The target is a uracil DNA glycosylase superfamily protein from Pseudomonas.

Target sequence: MDKQGILAVAQNSLSELMSLPGGTLYSSYNTLRPGDVYFLGYNPGGEGPDGPTVADRLEALPSKTCNDFTDLEWTTAAGRSPLQLRVKWLLDSLGYRVEDVCSSNLIFAQSRDAKGVPEHYADVCWPVHEAILALVNPKLILCCGNSQVSSFGYLQRKFDGEIQYSPKGVALHGGWAIKAFRTELNGQPVLVVGFPHLSRYNPIGKPQIIEWIKQGGGKN

Its site consists mostly of loops, faced by a three-helix minibinder of 67 residues.

Starting binder: KKLTEKDFEELFNMYLEMAEKAEAMEKGKATEETKEEYEEVYDEFEAMILEVDDESLEKLWDMLDNV

Co-folded model of the target and the binder:
């Protein structure tokens, strides 16, 4: 699998989404390469109905040199929103530069209202992620969101993963948990880790999270 | 969304339910029904949290830290 192969899969698989507002990678085109980590949100956040479509974003992808977590102004300055800071902190603490990590959303179509996007769009988009995973070949997949309707929830059902929950004290809020499961992709062991949505959950300053992930996300 | 006092109470009670079920699961005392209920409340709690403004969210976390 190579970058051109991924673009071909996307053009074939995403026909239903092409005219909808949406996104592709958060990261640059050059992150479509072998690497340890794949970061996966659920779907792009709200832009107006006149924002770029999935088709527009795919056409622009070979020219994308920026990283949305560092270069876009979502609040007051480029890279300064809570979500951008938390993603950067998480990756830095694991030993990775955010600029080097391939990052995307499970569903490329933008949410239009409080009901979100149709969940079957995950199956429409999955062939693209399968192609990305074949090229990136990660040992760690980090999911933003870990409810049943999330990127983590989708991967758990896709791979029939046995969920391990962070013990009390790791996430620091007894009801919330960081979730993980182990699977195998392309003959390689992979840890899938799901965080409560990072727009709301703040992991910064909690090194026990990083220790738990490095230990393989609990016993399984 | 700015949370009312009723909203804070509702979210607080959901969180307490989640915490009780999570503890039972950690101790190996949770039935499959308890695990399913945990995930349902977890989903409802997160769905509400995603719509909360930053000021209300900080207040909520301060309340939960005292539990």
């Amino acid at each position: 699998m190579d970058k051109q192969g991924i673009l071909a899969v996307a053009q074939n698989s995403l026909s239903e989404l092409m005219s909808l507002p949406g996104g592709t990678l958060y990261s640059s085109y050059n992150t479509l390469r072998p690497g340890d980590v794949y970061f996966l949100g659920y779907n792009p956040g709200g832009e107006g109905p006149d924002g770029p479509t999935v088709a527009d974003r795919l056409e622009a992808l070979p020219s994308k040199t920026c990283n949305d977590f560092t270069d876009l102004e979502w609040t007051t300055a480029a890279g300064r929103s809570p979500l951008q800071l938390r993603v950067k902190w998480l990756l830095d603490s694991l030993g990775y530069r955010v600029e080097d990590v391939c990052s995307s959303n499970l569903i490329f179509a933008q949410s239009r209202d409080a009901k979100g996007v149709p969940e079957h769009y995950a199956d429409v988009c999955w062939p693209v992620h399968e192609a990305i995973l074949a090229l990136v070949n990660p040992k760690l997949i980090l999911c933003c969101g870990n409810s049943q309707v999330s990127s983590f929830g989708y991967l758990q059902r896709k791979f029939d993963g046995e969920i391990q929950y962070s013990p009390k004290g790791v996430a620091l809020h007894g009801g919330w948990a960081i979730k993980a499961f182990r699977t195998e992709l392309n003959g390689q062991p992979v840890l899938v880790v799901g965080f409560p949505h990072l727009s709301r959950y703040n992991p910064i300053g909690k090194p026990q999270i990083i220790e738990w992930i490095k230990q393989g996300g609990g016993k399984n | 969304k700015k949370l009312t006092e009723k909203d804070f109470e509702e979210l607080f009670n959901m969180y307490l339910e989640m915490a009780e079920k999570a503890e039972a699961m950690e101790k190996g005392k949770a039935t499959e029904e308890t695990k399913e209920e945990y995930e349902e409340v977890y989903d409802e709690f997160e769905a509400m949290i995603l719509e909360v403004d930053d000021e209300s969210l900080e207040k909520l976390w301060d309340m939960l830290d005292n539990v």

Residues numbered above 100 here belong to the target, and the rest to the binder. The site includes N146 to Q148, a long stretch from Y165 to A177, the strand residue K179, and a loop bearing H197 and R200. All structures and outcomes that follow are computed, not measured. Each mutant is built on the working design, the best so far, and compared with it.

We begin with V52A, which ranks worse. V52, in the loop after helix 2, hydrogen bonds to R200 through its backbone. Alanine could do the same, and the mutant has no reliable pose, so the cause is unclear.

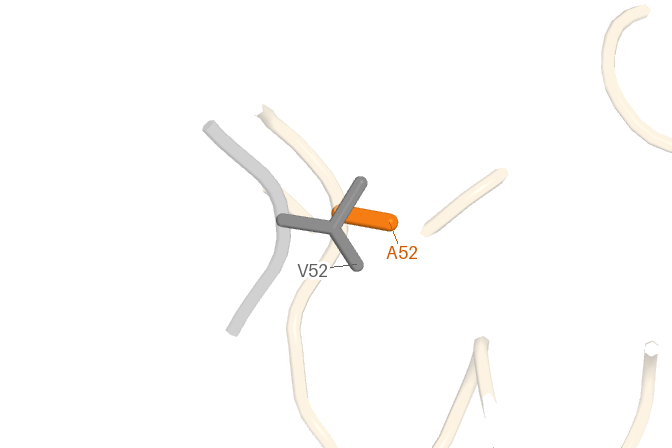
V52A, with no target residue near enough to draw; close-ups show old side chains in gray, new ones in orange and target residues in blue. In every panel, a dashed line is a polar contact in that particular model; the discussion ignores those that don't recur across predictions.

For Y42P/F45P/E46I, the predicted effect is strongly negative. In helix 2, Y42 hydrogen bonds to N146 and the A177 backbone, Y42 and F45 lean on W176, and E46 bonds to S147 and the H197 backbone. The mutant cannot be placed with confidence. Prolines probably disrupt the helix, although the three mutations cannot be judged separately.

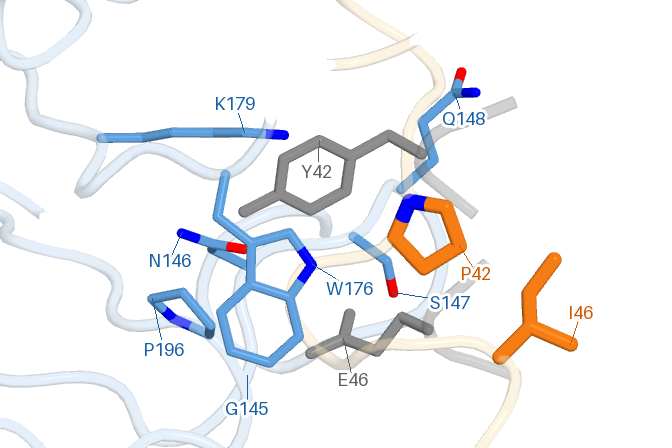
Y42P and E46I laid onto the earlier pose, near N146, S147 and W176.

E39D is expected to reduce affinity. From helix 2, E39 hydrogen bonds to Y165 and forms a salt bridge with K179. Aspartate keeps the charge with less reach, but without a dependable pose we cannot tell whether those bonds survive.

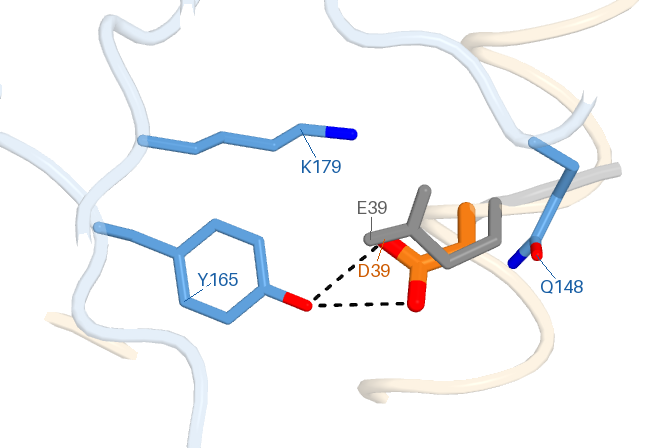
E39D beside Q148, Y165 and K179.

D43E ranks worse. D43, also in helix 2, rests against S147 and Q148, bonding to both the backbone and side chain of Q148. The mutant's placement is uncertain, though a longer acid may overshoot this close fit.

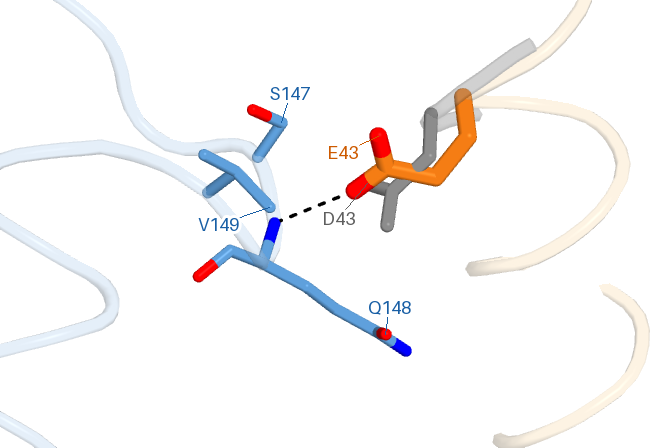
D43E beside S147, Q148 and V149.

Y15F ranks about the same, and is not kept. In helix 1, Y15 hydrogen bonds to the backbone of H173 and G174. Phenylalanine gives up those bonds but lies against H173, G175 and W176, suggesting that the hydroxyl is dispensable.

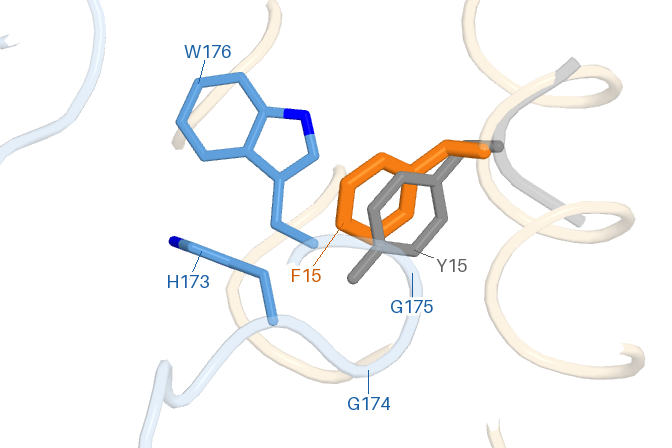
Y15F beside H173, G174, G175 and W176.

The predicted effect of E39D/I49V/L57F is strongly positive, and this becomes the working design. D39 retains the bonds to Y165 and K179. V49 in helix 2 keeps its backbone bond to R200 while its packing shifts to W176, and F57 in helix 3 touches W176 as well as R200. Binder W61 also gains contacts with L172, Y201 and N202, although E46 lets go of S147.

Since E39D alone ranked worse, the gain plausibly comes from the other two mutations enclosing the large, nonpolar ring of W176. Neither is tested alone, and the aspartate may behave differently in their company.

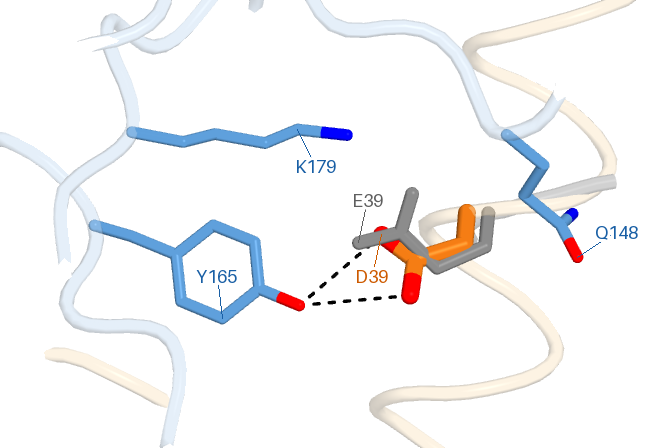
E39D in the triple mutant, with Q148, Y165 and K179.

A19V is expected to enhance affinity and is carried forward. In helix 1, alanine only grazes G175, while valine brushes both G175 and K168. A salt bridge also appears between binder E23 and K168. The direct contacts are light, so better filling of this edge is a tentative explanation.

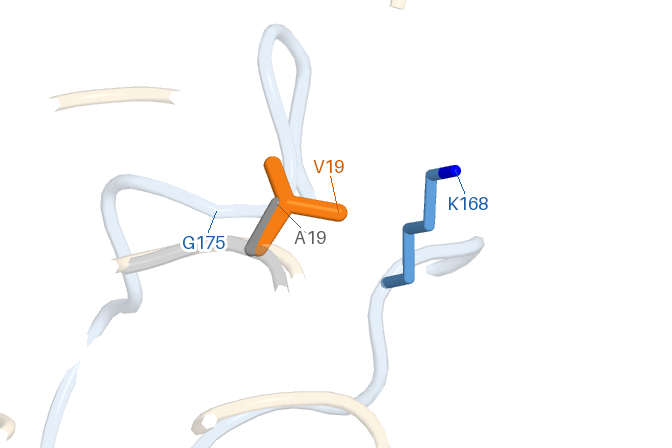
A19V beside K168 and G175.

M18F/V19I/Y38P ranks far worse. In the working design, M18 of helix 1 covers G175 and W176, V19 lightly touches K168 and G175, and Y38 of helix 2 lies on Y165 while bonding to the backbone of G175 and A177. No convincing pose emerges for the mutant. Another helical proline is a likely culprit, but the larger residues at 18 and 19 may contribute.

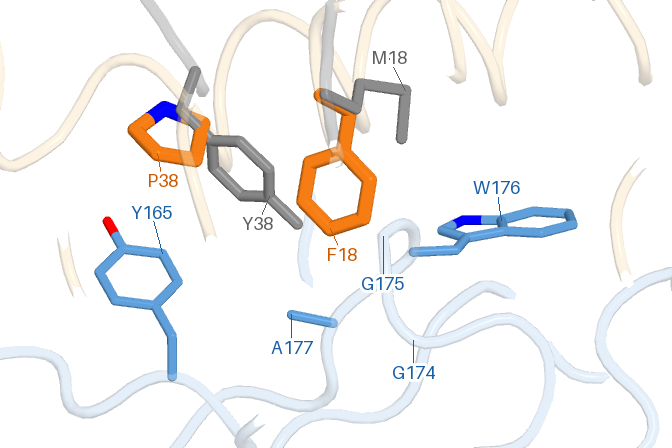
M18F and Y38P laid onto the earlier pose, near Y165, G175, W176 and A177.

With E40I/E46V/D65E, the predicted effect is negative. Position 40 in helix 2 loses only a faint touch on Q148. V46 cannot make glutamate's hydrogen bond to the H197 backbone, and E65 in helix 3 fails to keep aspartate's bond to H173. Either polar loss could matter.

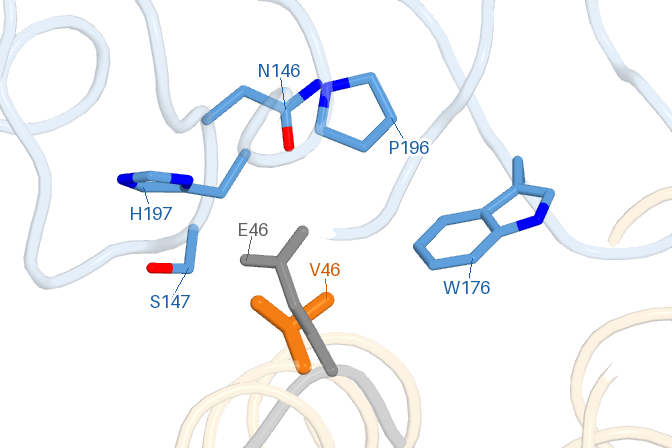
E46V beside S147, W176 and H197.

A22L ranks better and joins the working design. The alanine in helix 1 has no lasting contact with the target, whereas leucine reaches Y165, K168, G175 and A177. It appears to fill a vacant hollow with nonpolar surface, enough to outweigh losses elsewhere, including the E23 salt bridge.

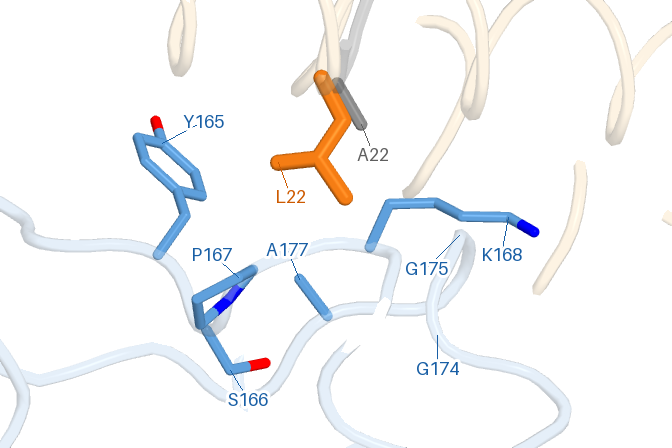
A22L among Y165, K168, G175 and A177.

V67L is expected to reduce affinity. The binder's terminal valine hydrogen bonds to K168 through its backbone, while leucine only skims that residue. The different side chain may shift the chain end out of bonding position.

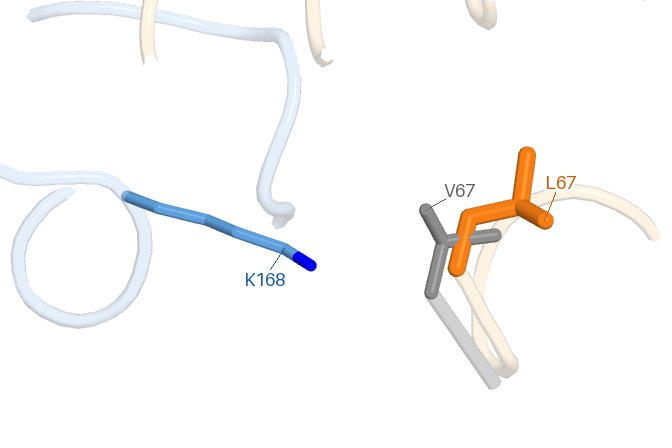
V67L beside K168.

E26N/W61L/V67L ranks worse. N26 in helix 1 preserves glutamate's contact with P167 and its bond to the K168 backbone. In helix 3, W61 spans H173, W176, Y201 and N202, but leucine touches only W176. Position 67 again loses its bond, and V67L could account for the decline by itself.

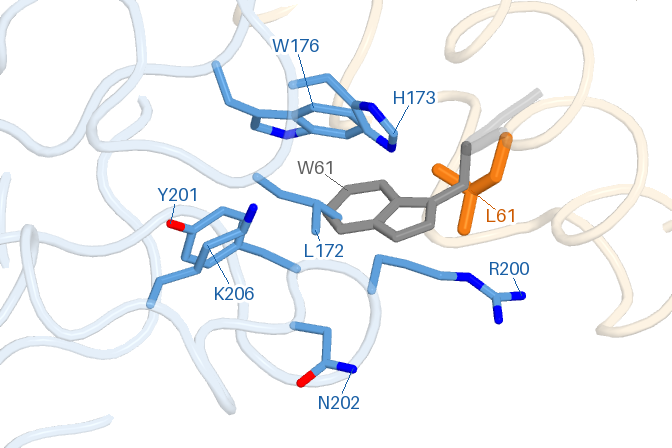
W61L near H173, W176, Y201 and N202.

Y15F/F57L/W61L has a negative predicted effect. F15 loses tyrosine's bond to the G175 backbone, L57 keeps R200 but leaves W176, and L61 touches only H173. Both helix 3 positions thus withdraw from W176, which may leave its ring poorly covered.

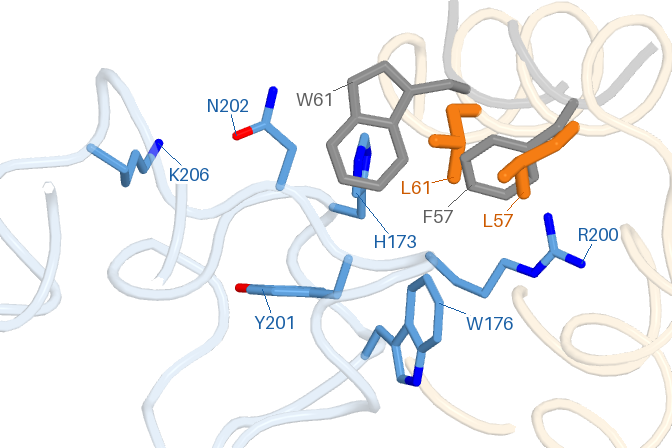
W61L and F57L near H173, W176, R200 and Y201.

L22Y/Y42W/W61F is expected to reduce affinity sharply. Y22 gains hydrogen bonds to the backbone from S166 to K168 but loses Y165. W42 keeps the N146 bond while giving up A177 and K179, and F61 retains only H173. The blame cannot be divided, but aromatic rings differ in shape, and new hydrogen bonds do not guarantee a better fit.

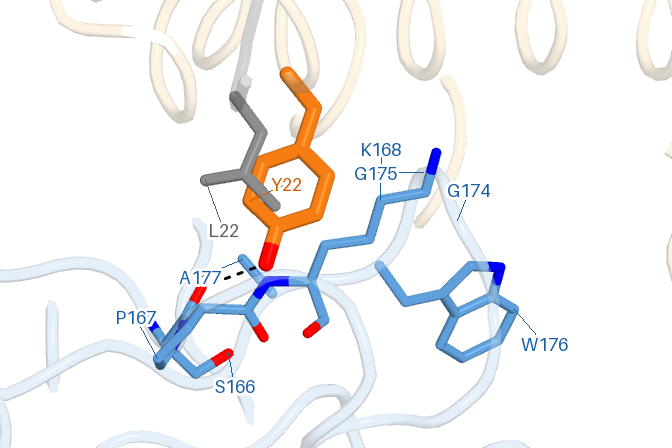
L22Y beside S166, P167, K168 and G175.

For W61L alone, the predicted effect is neutral, so tryptophan stays. Leucine keeps the packing and backbone bond with H173, and the lost contacts with W176, Y201 and N202 seem to cost little. With Y15F also neutral earlier, suspicion in Y15F/F57L/W61L falls on F57L, though combined effects remain possible.

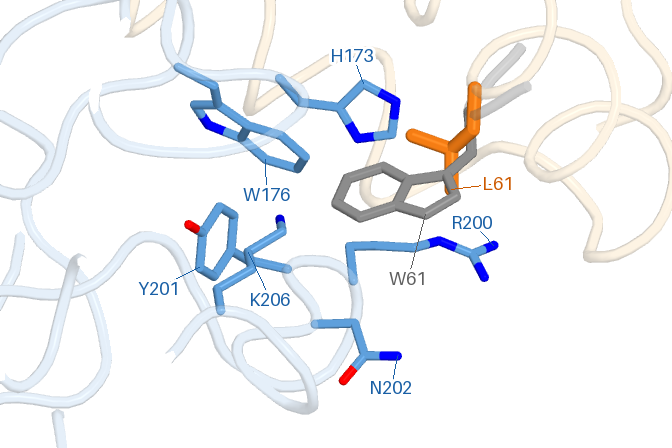
The single mutation W61L near H173, W176, Y201 and N202.

L22N/E46L/L50Y ranks far worse. N22 trades leucine's broad packing for a hydrogen bond to the S166 backbone. L46 stays on W176 but loses the bond to the H197 backbone, which Y50, farther along helix 2, now makes while adding contact with R200. That exchange apparently fails to offset a polar residue in the hollow, the loss of the acid at 46, or both.

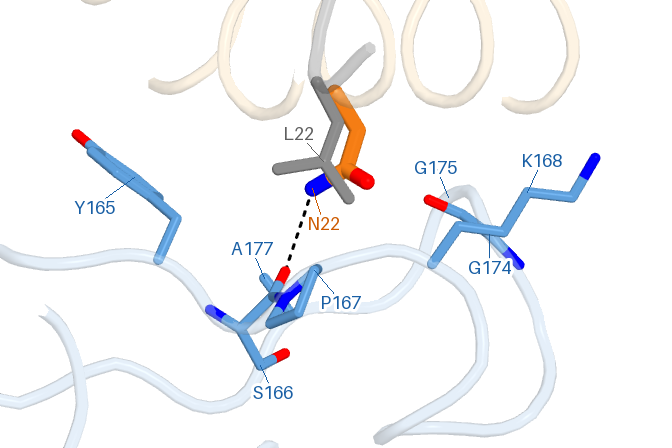
L22N among Y165, S166, K168 and A177.

E10Q leaves the ranking essentially unchanged and is not adopted. Neither residue at this helix 1 position holds a contact with the target, so removing the charge plausibly matters little.

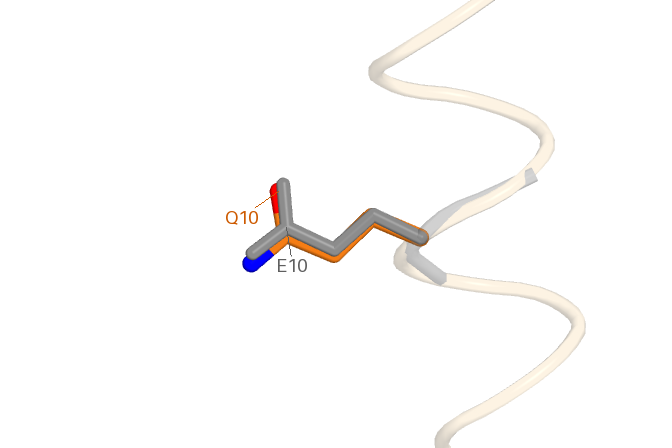
E10Q, with no target residue near enough to draw.

The predicted effect of V19Q/F57N/V67Q is strongly negative. Q19 moves from K168 to G174, N57 bonds to the R200 backbone but abandons W176, and Q67 loses the terminal bond to K168. Each mutation swaps a nonpolar side chain for an amide, and their shares in the decline are unknown.

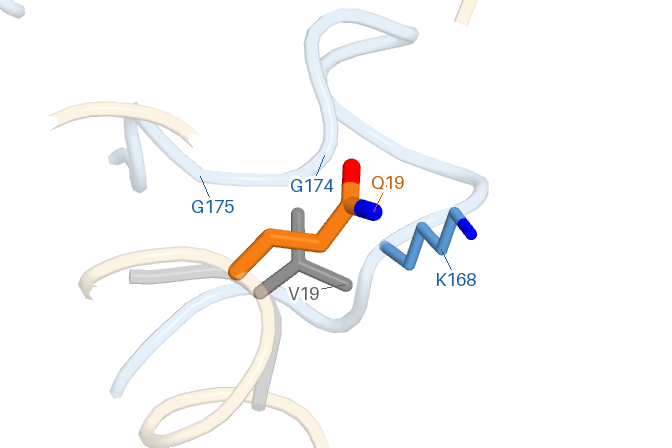
V19Q beside K168, G174 and G175.

The best design overall is A19V/A22L/E39D/I49V/L57F. It ranks far better than the start, and its interface is predicted with confidence.

Final binder: KKLTEKDFEELFNMYLEMVEKLEAMEKGKATEETKEEYDEVYDEFEAMVLEVDDESFEKLWDMLDNV

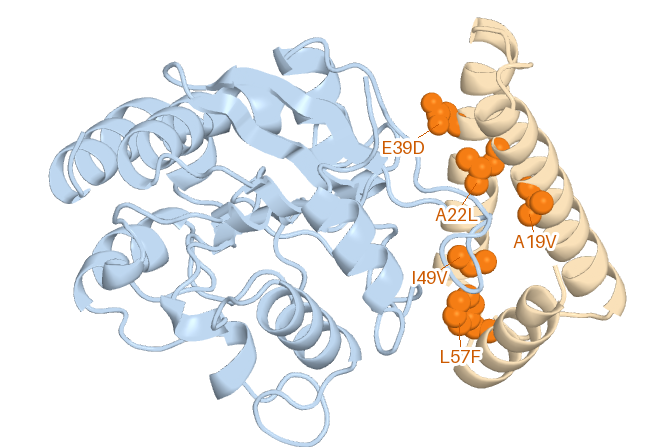
The final complex, with the target pale blue, the binder pale orange and the side chains that differ from the start as orange spheres.

For this target, the predictions favor nonpolar packing in two places. Leucine at binder position 22, with valine at 19 nearby, suits the surface formed by Y165, K168, G175 and A177. Around W176 they favor M18, F45, V49 and F57, although support for each comes only from combined mutations.

Polar contacts frame this packing. The favored design keeps Y38 and Y42 bonded to the target backbone, aspartate at 43 against Q148, and glutamate at 46 toward H197. Acids at 39 and 54 pair with K179 and R200, with the better length at 39 unresolved. Valine is preferred at 52 and 67, where the binder's backbone makes the bond. Position 10, the hydroxyl at 15 and the large ring at 61 appear more forgiving. The predictions argue against prolines in helix 2, a longer acid at 43, and combinations that remove the acid at 46 or put polar side chains at 19, 22 or 57.